# Nanobody edits at the surface of an acidobacterial carrier domain

The target is a carrier domain-containing protein from an unclassified member of the Acidobacteriota, and the sequence used here may be just one domain of it. Its site is a largely helical surface where hydrophobic side chains lie beside acidic ones. All structures and effects on binding come from computation, and none has been measured.

Target sequence: MSSIEIEERVIAAIKKNGRLDSVPVGLDTTFDELKLESLAIICTVFDLEDTFNITIPDDAARNMRCVRDVVDGVAFLIASTPGLSVEGRN

Starting nanobody: DVQLVESGGGLVQPGGSLRLSCAASESIAGIKRLAWYRQGPGEQRELVAVILSDGRTYYADSVKGRFTISRDNAKNMVYLLMSNLRPEDTAVYYCNRWNAEPWGQGTQVTVSS

The predicted pose of the binder on its target:
């Protein structure tokens, strides 16, 4: 999966859970700038775990501060997951 | 499909307590994430609390410290214990799997003096 596809899905999950349809969101946008409460961040993590079939550790999720942190973390976890099936996702 | 039926709502005074129940038609033991939502008058449905199959719980900031979500896999029940209720907690409360449809009828909670 390309980094652009990961970025698009991460931003979509953030906008969904933060109800931010009209708000510009880019890689360097912080969660503080978006005024995301902790529940919105956790729900975003749940959606990304399901989307990418990965497990995001709680400590990693707590340390994410901006969109780039999420994209990088998801990319790392996808690359680290052995036997990942592209056809069985989605 | 699993069906989830909410009950236990009612009229309660500010500062009061109420326990909502959610009965599942099938075993919930394998359901990864179960949640309570609420929809106030003229508002969109919002997430209130989530409980994971491993027992972890998460709460909206507006209810943290006042509400407790729990699950009883043996009885196929999910609960929401609400304490120190406020008028802004007035809503129809829904129980569902995380991000799932369809929605049940919900149970009305009204906090008023």

Residues are numbered sequentially along each chain, without an antibody numbering scheme. At the start, the binder's Arg33 (CDR1), Val50, Leu52 and Tyr58 (CDR2), and Trp98 (CDR3) surround the target's Phe46. Binder Arg33 also forms salt bridges with target Glu49 and Asp50, and binder Arg56 with target Asp58. Each candidate is made from the best design so far, the incumbent, and compared with it.

## The three CDRs and their target partners

The first candidate has tyrosine in place of Trp98 and lysine in place of Asn99, both in CDR3. The predicted effect is positive. The smaller ring still rests against the target's Cys43 and Phe46, though without tryptophan's hydrogen bond to Asp47. The lysine turns a hydrogen bond with target Asp47 into a salt bridge and also reaches target Asn17. That charge pairing plausibly outweighs its closeness to the target's positive Lys16. Both edits enter the incumbent.

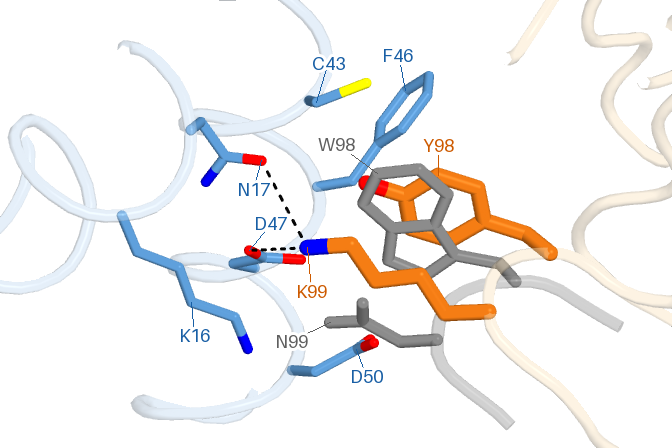
Tyrosine in place of Trp98 and lysine in place of Asn99 near target Lys16, Asn17, Cys43, Phe46 and Asp47, with old side chains gray, new ones orange and target residues blue. Only one of the repeated predictions is pictured each time, with dashes for its possible hydrogen bonds; a bond that most other predictions lack is treated as absent in the text.

The next candidate puts leucine in place of Ile31 in CDR1, with arginine in place of Ser53, asparagine in place of Asp54 and proline in place of Thr57 in CDR2. Together they have a positive predicted effect. None of the old residues had a steady contact. Now Leu31 lies against the target's Arg89, and Arg53 binds target Glu87 through both a salt bridge and a backbone hydrogen bond. Asn54 only grazes target Asp58, and Pro57 has no lasting partner. The binder's Gly30 and Lys32 also pair backbone to backbone with Arg89, so the gain probably comes from engaging the target's C-terminal tail. All four edits are kept.

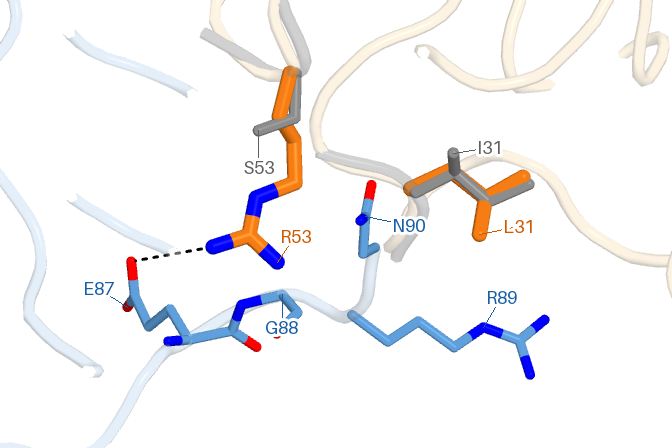
Arginine in place of Ser53 and leucine in place of Ile31 beside target Glu87 to Asn90, with the old binder laid onto the new pose.

With lysine in place of Arg97 and histidine in place of Tyr98 in CDR3, the predicted effect is strongly negative. Lysine loses the arginine's hydrogen bond to the backbone of target Asn90. Histidine keeps Phe46 and a hydrogen bond to Asp47, which the incumbent's tyrosine now also makes, but no longer covers the target's Cys43. CDR1 also loses its backbone pairing with the tail, so conservative edits seem able to disturb contacts beyond their own.

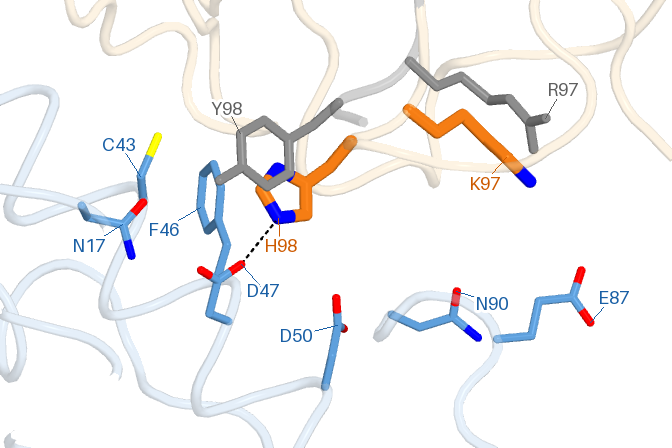
Histidine in place of Tyr98 and lysine in place of Arg97, with target Cys43, Phe46, Asp47 and Asn90.

Serine in place of Arg33 in CDR1, combined with tyrosine in place of Lys99 in CDR3, gives a large negative predicted effect. Serine still touches the target's Phe46 but gives up the salt bridges to Glu49 and Asp50, while tyrosine forfeits the one to Asp47. Binder Lys32 picks up Glu49, apparently too little compensation for removing positive charge from an acidic surface.

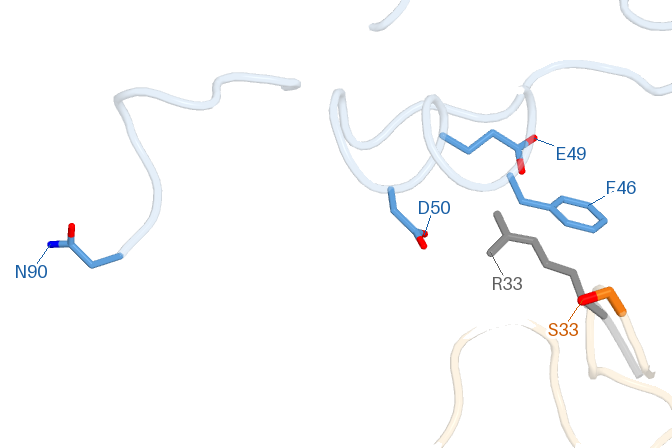
Serine in place of Arg33, facing target Phe46, Glu49 and Asp50.

Another candidate spans all three CDRs, with isoleucine in place of Leu31, isoleucine in place of Val50, threonine in place of Arg56 and lysine in place of Arg97. Its predicted effect is negative. Ile50 meets the target's Phe46 as valine did, but Thr56 cannot form a salt bridge with target Asp58. Ile31 and Lys97 both lose hold of the tail, and the CDR1 backbone pairing goes too. These losses probably matter more than the added bulk at position 50.

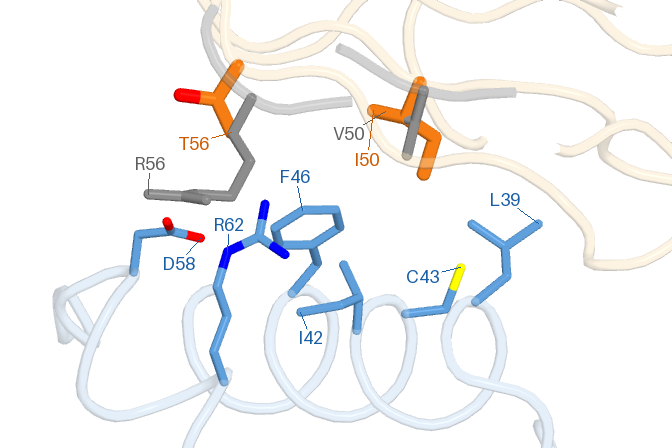
Isoleucine in place of Val50 and threonine in place of Arg56, near target Phe46, Asp58 and Arg62.

## CDR2 and the neighboring loops

Tyrosine in place of Gly30 and isoleucine in place of Leu31 in CDR1 accompany serine in place of Arg56 and phenylalanine in place of Tyr58 in CDR2. Here the predicted effect is negative. Phe58 contacts the target's Ile42, Phe46 and Arg62 but lacks the hydroxyl that bonded to Asp58. Ser56 offers that aspartate a hydrogen bond instead of a salt bridge. Both edited CDR1 residues lose target Arg89, and new hydrogen bonds elsewhere do not appear to make up for it.

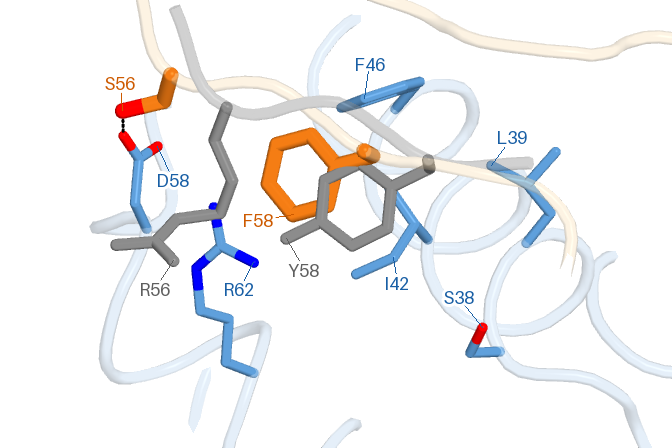
Phenylalanine in place of Tyr58 and serine in place of Arg56, with target Ile42, Phe46, Asp58 and Arg62.

For glycine in place of Leu52 and leucine in place of Tyr58, both in CDR2, the predicted effect is sharply negative. No reliable binding pose emerges, so new contacts cannot be read. In the incumbent, Leu52 sits against the target's Phe46 and Asp58, while Tyr58 touches Ile42 and hydrogen-bonds to Asp58. Removing the side chain at position 52 may leave a gap at the hydrophobic center.

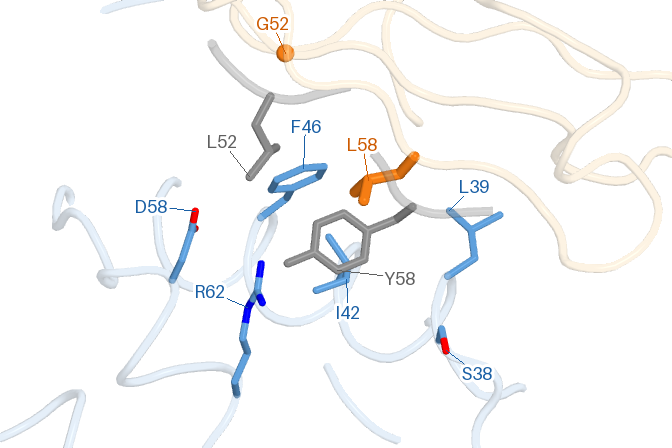
Leucine in place of Tyr58 and glycine in place of Leu52, with target Ile42, Phe46 and Asp58.

Threonine in place of Tyr58 and valine in place of Tyr59, adjacent in CDR2, have a positive predicted effect. Threonine gives up the hydrogen bond to target Asp58 but nestles against Ser38, Leu39 and Ile42. Position 59 remains only lightly in contact. Binder Val50 now reaches target Leu39, and binder Leu52 reaches Ile42, suggesting that smaller side chains let CDR2 settle more closely on the helix. Some polar contacts lapse, including the salt bridge from binder Arg53 and the hydrogen bond from binder Arg97. Both edits join the incumbent.

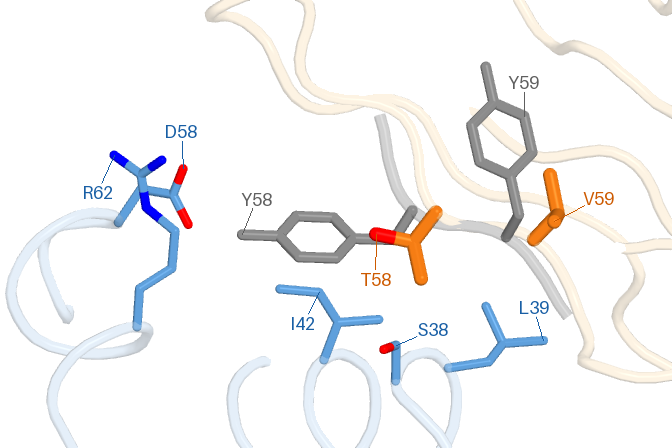
Threonine in place of Tyr58 and valine in place of Tyr59, beside target Ser38, Leu39 and Ile42.

## The central helix and its borders

A candidate spread across the CDRs carries tyrosine in place of Gly30, lysine in place of Arg33, serine in place of Val50 and phenylalanine in place of Tyr98. The predicted effect is strongly negative, and the complex cannot be modelled with confidence. The original residues contacted the target's Arg89, the Glu49 and Asp50 pair, Leu39 and Phe46, and Cys43 and Asp47, respectively. Serine offers less hydrophobic surface and phenylalanine has no hydroxyl for Asp47, but no edit can be singled out.

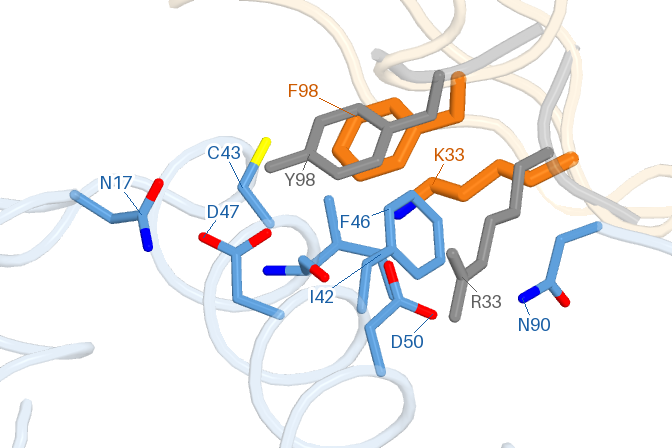
Lysine in place of Arg33 and phenylalanine in place of Tyr98 near target Phe46, Asp47 and Asp50, with the variant laid onto the earlier design's pose.

Isoleucine in place of Leu31 in CDR1 and lysine in place of Arg56 in CDR2 yield a negative predicted effect. Isoleucine again misses the target's Arg89, and the neighboring backbone bonds vanish. Lysine stays near the like charge of target Arg62 but loses the salt bridge to Asp58. Preserving charge or hydrophobicity seems insufficient when side-chain shape changes.

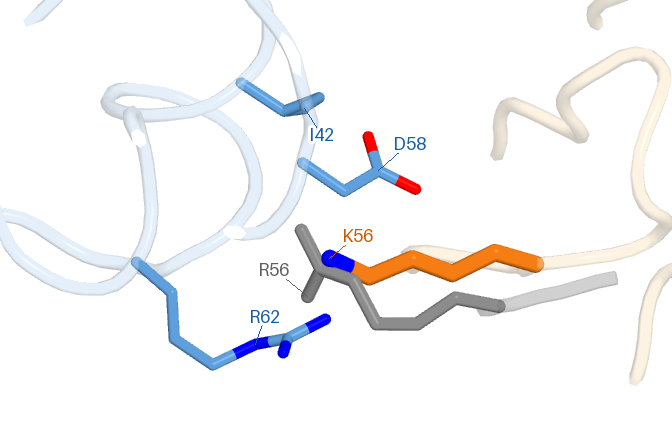
Lysine in place of Arg56, near target Ile42, Asp58 and Arg62.

In CDR3, tyrosine in place of Arg97 and serine in place of Tyr98 produce a large negative predicted effect. The model finds no dependable pose. Arg97 was merely close to the like-charged target Arg89, whereas Tyr98 covered Cys43, Phe46 and Asp47 and hydrogen-bonded to the aspartate. Loss of that ring is the more obvious explanation, although it is not tested alone.

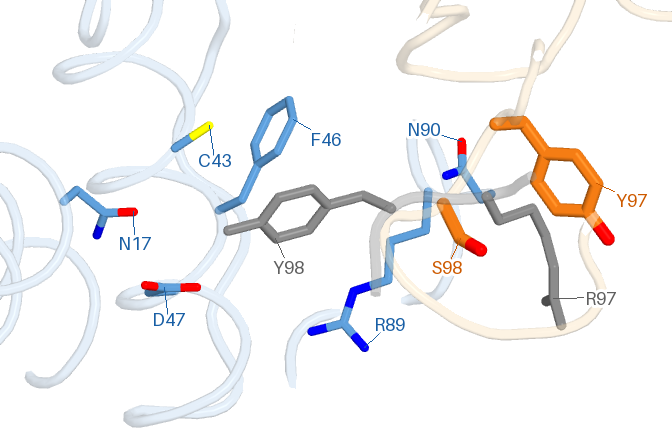
Serine in place of Tyr98 and tyrosine in place of Arg97, with target Cys43, Phe46, Asp47 and Arg89.

Valine in place of Gly30 comes next, with methionine in place of each of Leu31 and Arg33 in CDR1 and Leu52 in CDR2. The predicted effect is heavily negative. Val30 and Met31 only brush the tail. Met33 makes hydrophobic contact with the target's Ile42 and Phe46 but cannot pair with Glu49 and Asp50, and Met52 loses all of leucine's steady contacts. Flexible nonpolar chains appear to replace neither the charge nor the fit of the originals.

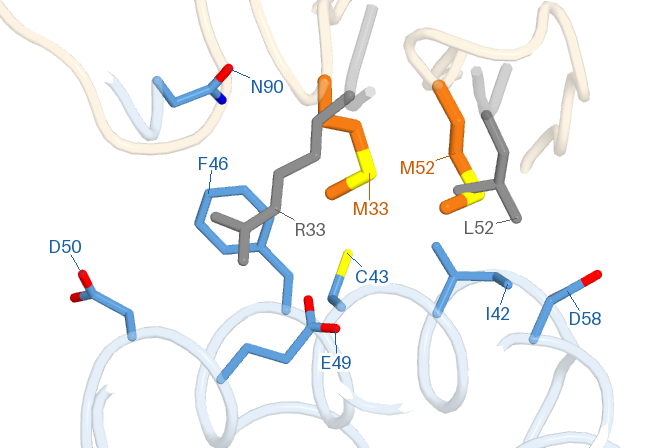
Methionine in place of Arg33 and of Leu52, with target Ile42, Phe46, Glu49, Asp50 and Asp58.

## The tail and the Asp58 edge

Arginine in place of Gly30 and serine in place of Leu31 in CDR1 are paired with aspartate in place of Asn54 in CDR2 and valine in place of Arg97 in CDR3. This combination has a strongly negative predicted effect. Both CDR1 positions let go of the target's Arg89, and Val97 finds no partner. Asn54 had come to hydrogen-bond with target Asp58, where aspartate now sets one negative charge beside another. That repulsion and the loosened tail may both contribute.

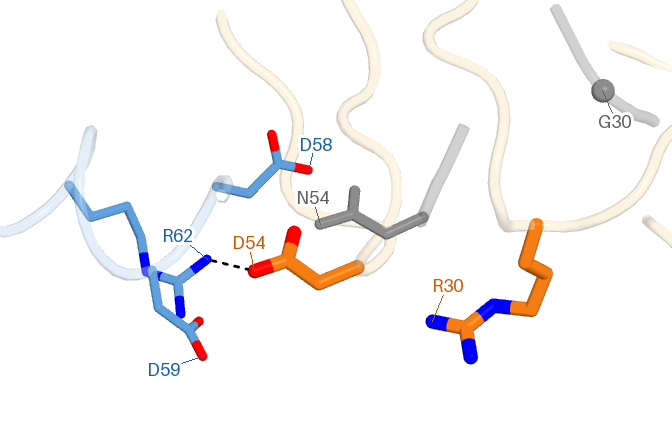
Aspartate in place of Asn54 and arginine in place of Gly30, with target Asp58, Asp59 and Arg62.

When CDR2 has arginine in place of Leu52 and serine in place of Arg53, the predicted effect is negative. Arg52 keeps leucine's contacts and adds salt bridges to the target's Glu49 and Asp58, plus a hydrogen bond to the backbone of target Ile56. Ser53, however, loses target Glu87. The lost tail contact or the cost of burying a charge could be responsible, but the contacts alone do not explain the result.

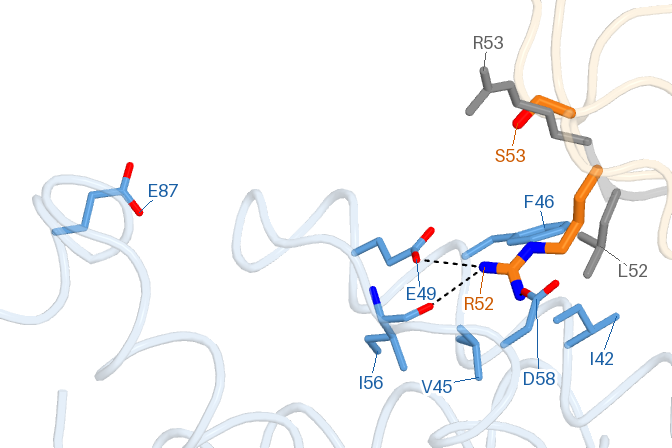
Arginine in place of Leu52 and serine in place of Arg53, near target Phe46, Glu49, Ile56, Asp58 and Glu87.

Aspartate in place of Leu31 in CDR1 and lysine in place of Leu52 in CDR2 have a negative predicted effect. Lys52 retains the target's Phe46 and gains a salt bridge to Asp58, but leaves Ile42. Despite its opposite charge, Asp31 forms no steady contact with target Arg89, and the CDR1 backbone pairing disappears. Leucine's shape seems to suit that arginine better than a complementary charge does.

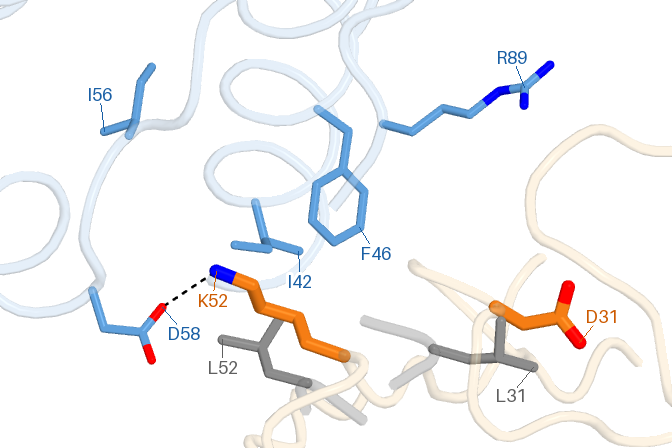
Lysine in place of Leu52 and aspartate in place of Leu31, with target Ile42, Phe46, Asp58 and Arg89.

The predicted effect of methionine in place of Lys32 in CDR1 and aspartate in place of Arg56 in CDR2 is strongly negative. Lys32 linked the target's helix and tail, forming a salt bridge with Glu49 while contacting Glu87, Arg89 and Asn90. Methionine keeps none of this, and binder Gly30 and Leu31 also detach. Asp56 trades a salt bridge with target Asp58 for one with Arg62, so the CDR1 losses look like the larger cause.

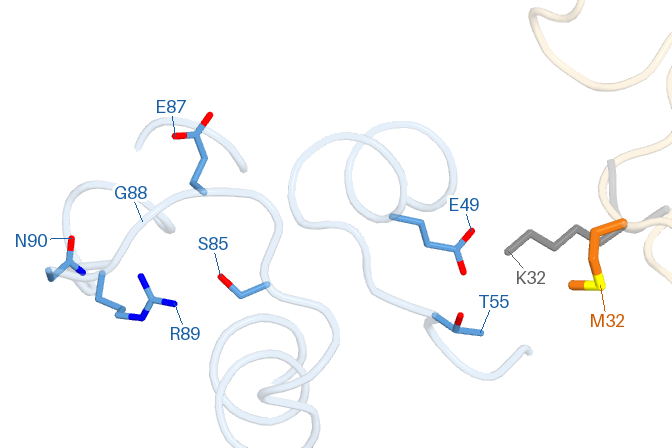
Methionine in place of Lys32, beside target Glu49, Glu87, Arg89 and Asn90.

Glycine in place of Leu52 in CDR2 and arginine in place of Tyr98 in CDR3 bring a large negative predicted effect. No trustworthy pose remains. Both original side chains bordered the target's Phe46, with leucine also covering Ile42 and tyrosine covering Cys43. Arginine could in principle pair with target Asp47, but that possibility does not appear to offset the lost packing.

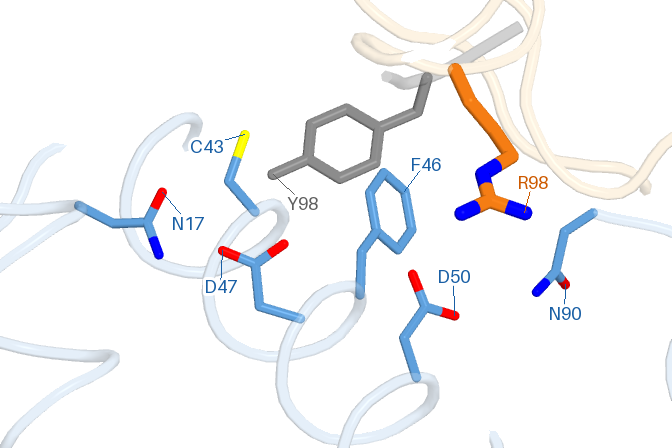
Arginine in place of Tyr98 near target Cys43, Phe46 and Asp47, with the variant laid onto the earlier design's pose.

## The resulting design

The best design is the incumbent formed by the eighth candidate. It carries Leu31, Arg53, Asn54, Pro57, Thr58, Val59, Tyr98 and Lys99, has a confidently modelled interface, and is predicted to bind far better than the start.

Final nanobody: DVQLVESGGGLVQPGGSLRLSCAASESIAGLKRLAWYRQGPGEQRELVAVILRNGRPTVADSVKGRFTISRDNAKNMVYLLMSNLRPEDTAVYYCNRYKAEPWGQGTQVTVSS

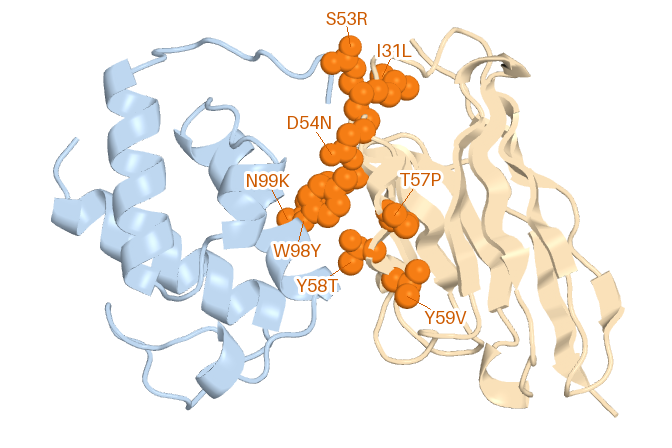
The whole final complex, with the target pale blue, the binder pale orange and side chains that differ from the start as orange spheres.

## What this target wants from a binder

Because every candidate combines edits, preferences at single positions are inferences. The predictions favor close hydrophobic cover for the target's Leu39, Ile42, Cys43 and Phe46. The binder supplies it through framework Leu47, Val50, Leu52, a compact threonine at 58 and a tyrosine at 98, whose ring covers the helix while its hydroxyl can reach Asp47.

Around this center, they favor positive side chains facing the target's acids: Lys32 for Glu49, Arg33 for Glu49 and Asp50, Arg56 for Asp58, and Lys99 for Asp47. Neutral Asn54 suits the binder position beside target Asp58. They also favor holding the target's tail, with the binder's Gly30 and Lys32 backbones bonded to Arg89, Leu31 against that arginine, and Arg53 on Glu87.

The predictions argue against stripping the side chains at binder positions 52 and 98, neutralizing 32 or 33, placing an acid at 54, or making CDR1 edits that release the tail. Even similar replacements, such as isoleucine at 31 or lysine at 56 or 97, lose contacts in the models, and extra salt bridges at 52 do not rescue candidates that give up contact with the tail.